# Fitting a nanobody to acylphosphatase

This site on an acylphosphatase from Alphaproteobacteria posed a mixed chemical problem. Its helices set greasy side chains among acidic and basic ones, and a neighboring loop exposed prolines and bare backbone. A binder had to cover the nonpolar surface without stranding polar groups away from water.

The target sequence: MITYKLHIYGKVQGVWYRKWFHDEAMRLNIHGYVKNSKNYNKVEAVIQGEIESINKIIKLSTIGPPNSSVIKITKILINDNIIYNDFEII

The starting nanobody: QVQLVESGGGLVQAGGSLRLSCAASGFTFSTASMYWYRQAPGKEREWVAAINSNGSLTEYADSVKGRFTISRDNAKNTVYLQMNSLKPEDTAVYYCYVFKRGSYWGQGTQVTVSA

Modelled complex:
Amino acid sequence: MITYKLHIYGKVQGVWYRKWFHDEAMRLNIHGYVKNSKNYNKVEAVIQGEIESINKIIKLSTIGPPNSSVIKITKILINDNIIYNDFEII
Amino acid sequence: QVQLVESGGGLVQAGGSLRLSCAASGFTFSTASMYWYRQAPGKEREWVAAINSNGSLTEYADSVKGRFTISRDNAKNTVYLQMNSLKPEDTAVYYCYVFKRGSYWGQGTQVTVSA
Repeated sequence: MITYKLHIYGKVQGVWYRKWFHDEAMRLNIHGYVKNSKNYNKVEAVIQGEIESINKIIKLSTIGPPNSSVIKITKILINDNIIYNDFEII
Repeated sequence: QVQLVESGGGLVQAGGSLRLSCAASGFTFSTASMYWYRQAPGKEREWVAAINSNGSLTEYADSVKGRFTISRDNAKNTVYLQMNSLKPEDTAVYYCYVFKRGSYWGQGTQVTVSA
């Protein structure tokens, strides 16, 4: 069980990115959340799950849903002991 | 309506190759990222490969990287999966997938790799 914070930069708002991300997270049994940043070219996510599933969703996120264009993804390891039980769109 | 139709599956010996095709209709294919998934008997459906709208970026699951190649032909509204060096563990139903406000799946094509 590992937790990352993702910052996903690019054309990622207004293109159903959060809904797409949520659906992929649910398929991979990943918990956490995804939200639009106040910066309109960024989406933020917290992803918690098995390392194999985490690696898959990060790879998928570079492609994203139709009409999205991801420029950069950064990830930050989180060691705060918070346990997520669902995956939310905020 | 979105339609995805996979073809090209079959029985092949280990070490062999197959090329899958997915014909797409009912949406603007040239703006869509496209994906391949697979589902082996008794297992969950798993992601295999993804390609962005113009084909400039591709990604693969670790289990197939170096052996499988995703490509697309936007003039034919078709996405492909070239599968080389096939192993028995690649045996699965392979699905084409697109997201357009929701998830759309093809019917699947069976790939069986014999020892």

All structures and binding effects here came from computation, not experiment. Residues are numbered sequentially along each chain, without an antibody numbering scheme. A script made each design by editing the parent sequence, meaning the best nanobody so far.

## A32→F

The binder's A32, in CDR1, rested against target P66. Phenylalanine here likely left complex formation unaffected. The complex was modelled too uncertainly to show what the ring touched, and the parent sequence stayed as it was.

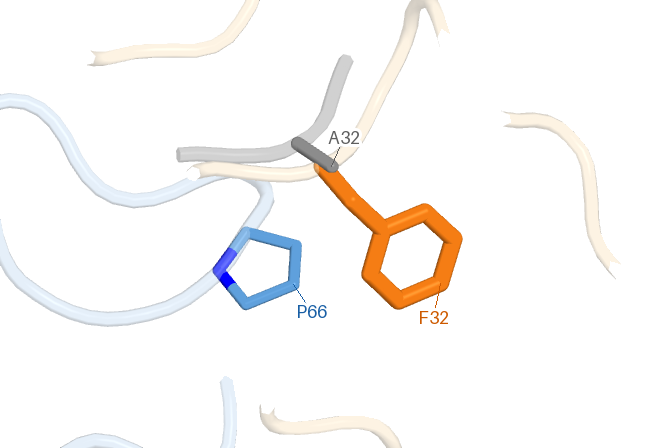
A32→F beside target P66, with the old side chain in gray, the new one in orange and the target in blue. Each close-up shows one of several predicted models, with close polar atoms joined by dashes; the discussion ignores those that don't recur across predictions.

## A32→F/F99→W

The same edit was paired with one in CDR3, where F99 lay against target K19, W20 and P66. Introduced into this binder, the pair was a predicted improvement for binding, and both edits entered the parent sequence.

F32 touched target P66. W99 kept the old ring's partners, added target W16, D23 and P65, and hydrogen-bonded to D23. Elsewhere, binder Y97 gained a hydrogen bond to target E24, while binder S33 lost its bond to target G64 and binder A50 left target I63. Tryptophan's broader ring and NH donor plausibly explained the gain, though F32 may have helped in combination.

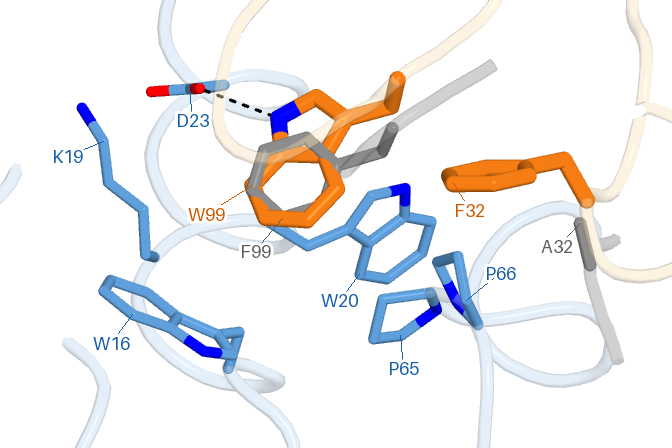
A32→F/F99→W with target W16, K19, W20, D23, P65 and P66.

## S33→R/S103→K

S33 in CDR1 only grazed target I63 and G64, while S103 in CDR3 hydrogen-bonded to target R27. On this prediction, the two edits would make binding much weaker, and they were dropped.

No reliable arrangement emerged. Arginine may have crowded the target loop, or lysine may have repelled target R27, but the effects could not be separated.

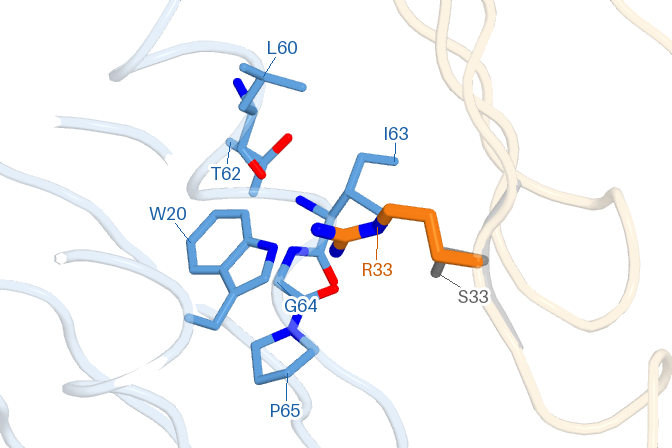
S33→R laid onto the parent's pose, near target W20, L60 and T62 through P65.

## W99→I/R101→W

In CDR3, W99 spanned the target patch around W20 and D23, and R101 leaned on target W16. Together, these edits likely disfavored complex formation strongly, and neither was kept.

The binder's placement was uncertain. Losing the broad ring at 99 was a plausible cause, although the edit at 101 could also have mattered.

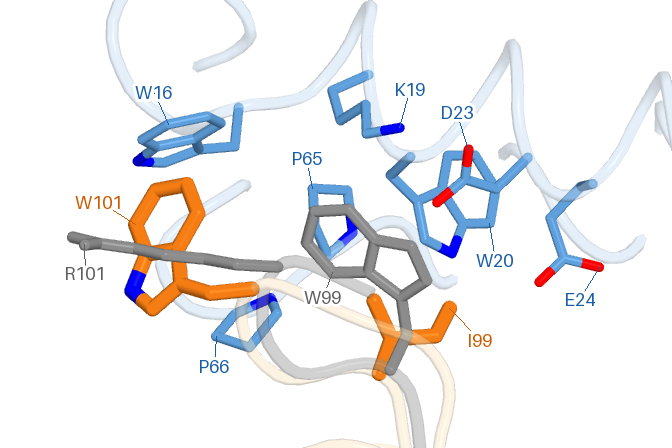
W99→I/R101→W laid onto the parent's pose, with target residues including W16, W20, D23 and P66.

## F32→W

The binder's F32 sat against target P66. Enlarging it to tryptophan was a major setback for predicted binding, so phenylalanine stayed. There were no dependable contacts to explain this, but a space that accepted alanine and phenylalanine may have been too tight for a double ring.

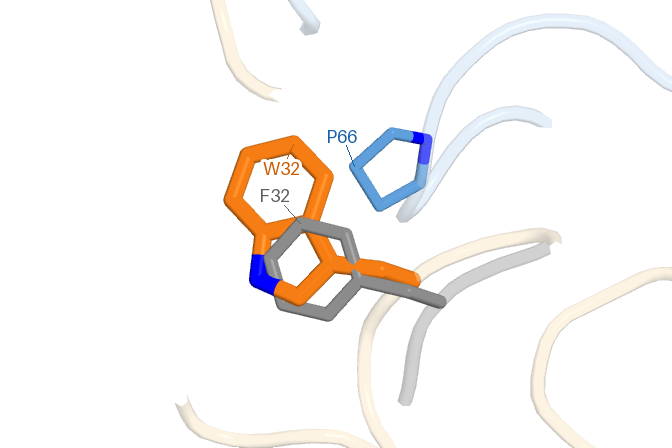
F32→W beside target P66.

## W99→V

The binder's W99 reached from target W16 to P66 and hydrogen-bonded to D23. By this calculation, valine would make binding far weaker, and it was rejected. The model could not settle on a complex. A short, branched side chain presumably lacked both the reach and the donor for this patch.

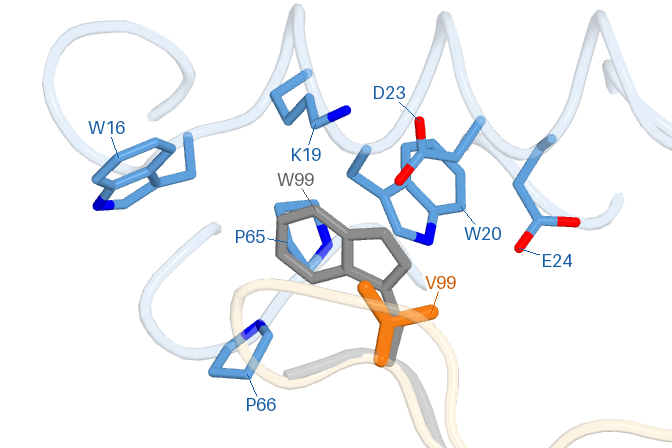
W99→V laid onto the parent's pose, with target residues including K19, W20, D23 and P65.

## L57→K

L57, in CDR2, made a nonpolar contact with target I63. Lysine here likely favored complex formation, and it joined the parent sequence.

K57 hydrogen-bonded to the backbone of target T62 and V70, and binder N52 came into contact with target I63. Exposed backbone carbonyls accept hydrogen bonds, so lysine's long arm and terminal amine probably satisfied groups that leucine could not.

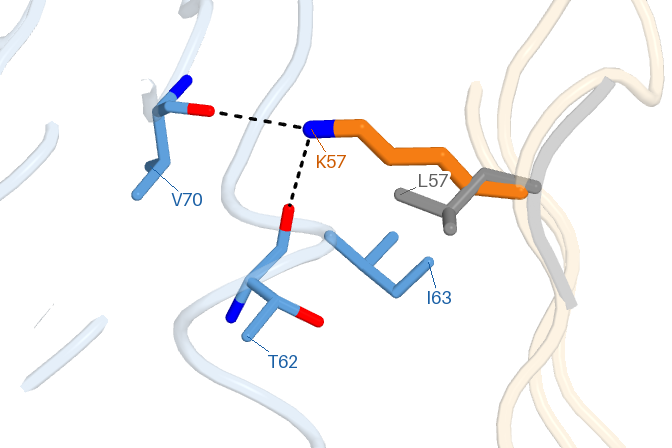
L57→K with target T62, I63 and V70.

## Y35→R/K57→N

Y35 in CDR1 touched target L60 and hydrogen-bonded to the G64 backbone, while binder K57 held the backbone of target T62 and V70. In this binder, the pair was a large predicted setback and was discarded.

R35 still touched target L60 and formed a salt bridge with E24, but sat near the target's positively charged R27. N57 merely brushed target T62 and I63. Binder Y37 and Y97 lost their bonds to target E24, and binder N52 left target I63. The new salt bridge apparently came at the expense of existing interactions, though neither edit could be blamed alone.

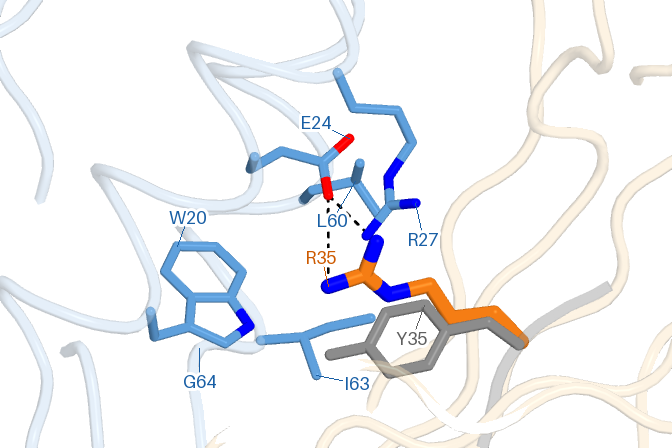
Y35→R among target W20, E24, R27, L60, I63 and G64.

## W99→L

The binder's W99 covered target W20 and its neighbors, including the loop prolines. Leucine likely disfavored complex formation by a wide margin, so tryptophan remained. No trustworthy structure resulted, but the outcome suggested that hydrophobicity alone was insufficient here.

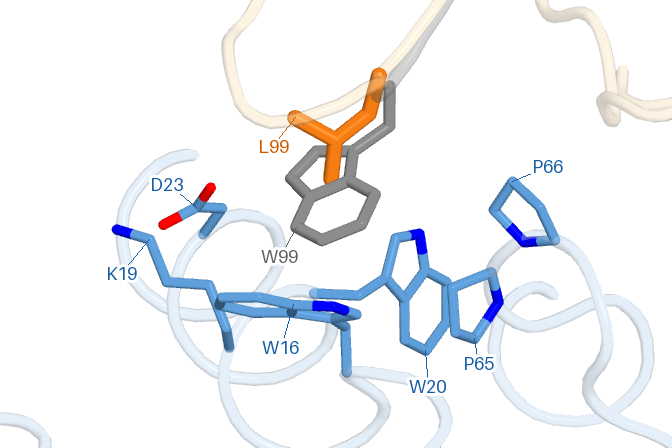
W99→L laid onto the parent's pose, with target W16, K19, W20, D23, P65 and P66.

## W99→F

This edit restored the starting residue where W99 packed broadly and bonded to target D23. The reversal was a severe setback for computed binding and was not kept.

Its geometry was unresolved, but the single edit isolated tryptophan's value in this parent sequence. Even another aromatic ring fell short, probably because it was smaller and had no NH.

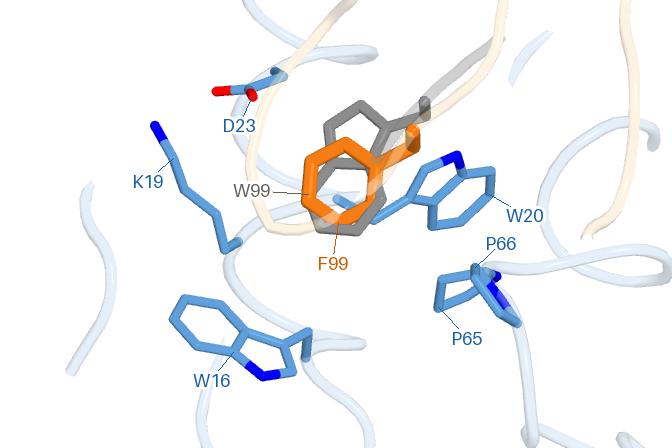
W99→F with target W16, K19, W20, D23, P65 and P66.

## Y35→D

The binder's Y35 linked target L60 with the backbone of G64. As modelled, aspartate would make binding much weaker, and tyrosine stayed.

The binder found no convincing position. Aspartate was probably too short to replace tyrosine, and it would have put a charge beside a nonpolar surface.

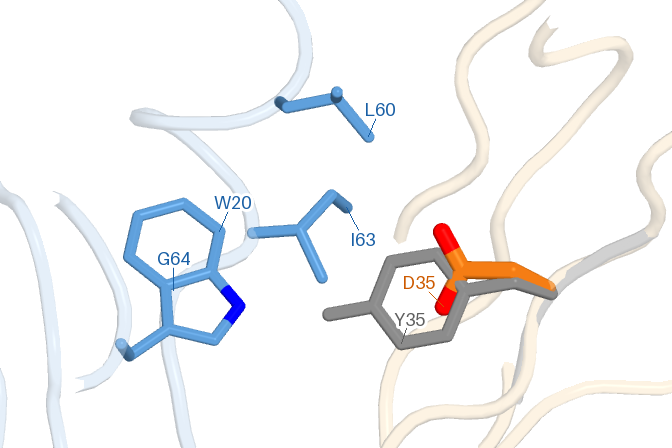
Y35→D laid onto the parent's pose, near target W20, L60, I63 and G64.

## S33→P

The binder's S33 made only glancing contact with target I63 and G64. On this prediction, proline would make binding far stronger, and the design became the parent sequence.

P33 nestled against target I63, P65 and P66. Its compact nonpolar ring seemed well matched to this proline-bearing loop, and its restricted backbone may also have steadied CDR1.

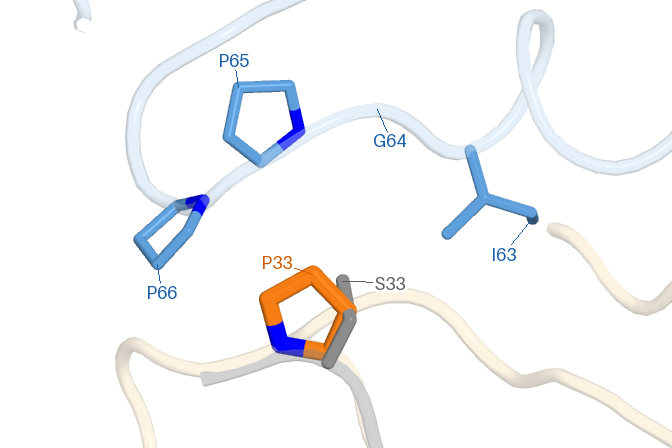
S33→P with target I63, G64, P65 and P66.

## P33→M

The binder's P33 now fitted against target I63 and the loop prolines. Methionine likely disfavored complex formation sharply, so proline was retained.

M33 touched target I63 and G64 but missed the prolines. Binder N52 lost target I63, binder K57 lost its bond to target V70, and binder W99 lost target P66. A new hydrogen bond from binder Y35 to target E24 and packing of binder K57 against target T62 did not compensate. The longer side chain apparently shifted the surrounding fit.

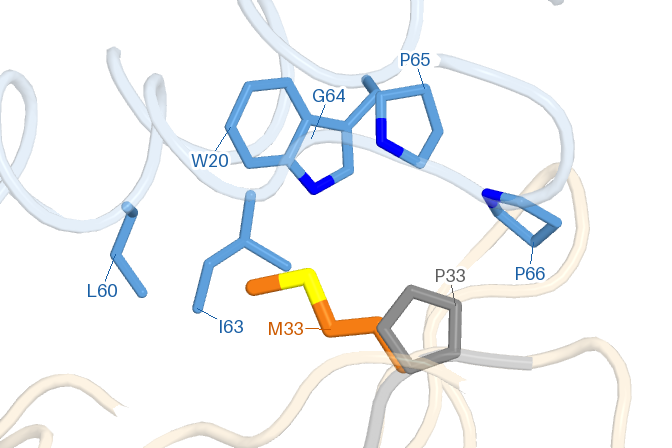
P33→M with target W20, L60 and I63 through P66.

## W99→V, with P33 present

The binder's W99 still covered the patch around target W20 and bonded to D23. Introduced into this parent sequence, valine was again a large predicted setback and was rejected. The complex was poorly defined, and the better fit at 33 seemingly had not made tryptophan dispensable.

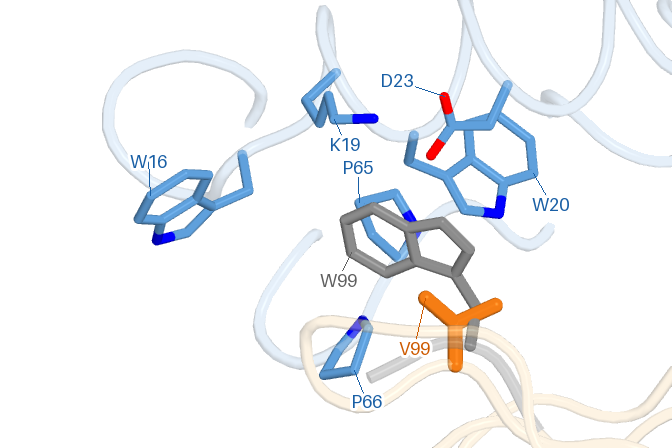
W99→V with target W16, K19, W20, D23, P65 and P66.

## R101→H

R101 in CDR3 lay against target W16. On this prediction, histidine would make binding about the same, and the parent sequence kept arginine. H101 also touched target W16, suggesting that this contact did not require arginine's length or firm positive charge.

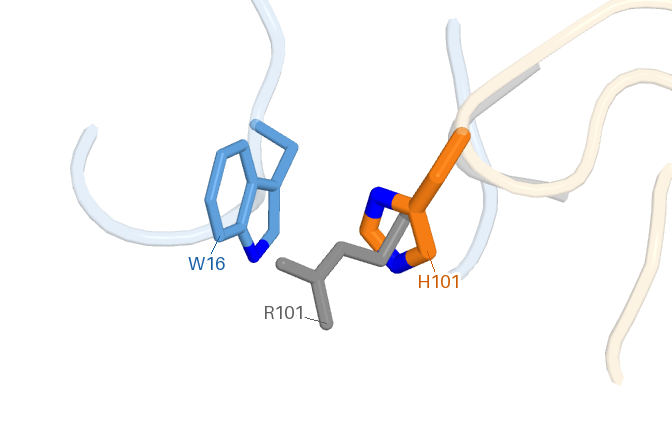
R101→H beside target W16.

## T31→N

T31 in CDR1 by now only skimmed target P66 and N67. Asparagine likely left complex formation unaffected and was not carried forward. N31 scarcely reached target P66, consistent with a position on the rim of the interface.

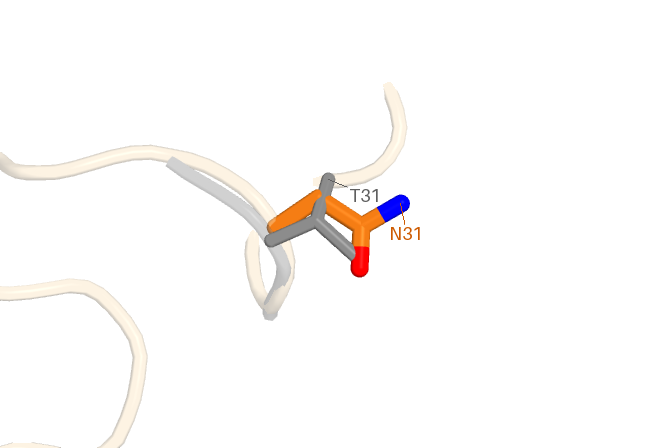
T31→N, with no target residue close enough to draw.

## Y97→I

Y97 in CDR3 hydrogen-bonded to target E24 and R27 and lay against that arginine. Isoleucine was a major setback for predicted binding, so tyrosine stayed. I97 made no consistent target contact, presumably because it lacked both the ring's reach and the hydroxyl.

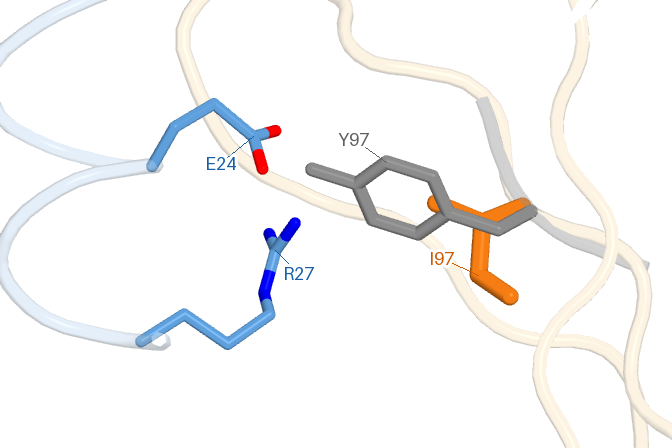
Y97→I with target E24 and R27.

## The resulting nanobody

The best design carried A32→F/S33→P/L57→K/F99→W. It was predicted to bind far better than the start, with a confidently modelled interface.

Its sequence: QVQLVESGGGLVQAGGSLRLSCAASGFTFSTFPMYWYRQAPGKEREWVAAINSNGSKTEYADSVKGRFTISRDNAKNTVYLQMNSLKPEDTAVYYCYVWKRGSYWGQGTQVTVSA

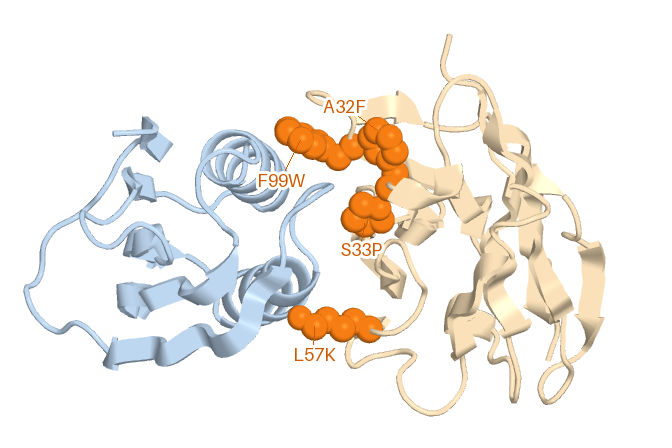
The whole final complex, with the target in pale blue, the binder in pale orange and the changed side chains as orange spheres.

## What this target wanted

The predictions favored tryptophan at binder position 99, where a broad ring could cover target W16, K19, W20, P65 and P66 while bonding to D23. They favored compact proline at 33 against target I63 and the loop prolines. Phenylalanine fitted beside it at 32, though it showed no benefit alone.

The preferred polar contacts came from side chains with reach: lysine at 57 for the backbone of target T62 and V70, tyrosine at 35 for the backbone of target G64, and tyrosine at 97 for target E24 and R27. The binder's framework added hydrogen bonds from Y37 and Y60, packing from W47, and salt bridges from E46 and D62 to target K56 and K59, none of them tested by editing.

Binder positions 31 and 101 each tolerated a polar substitute. The predictions argued against smaller residues at 99, tryptophan at 32, long side chains at 33, charged residues at 35 and isoleucine at 97, although the evidence against arginine at 33 and 35 came only from paired edits.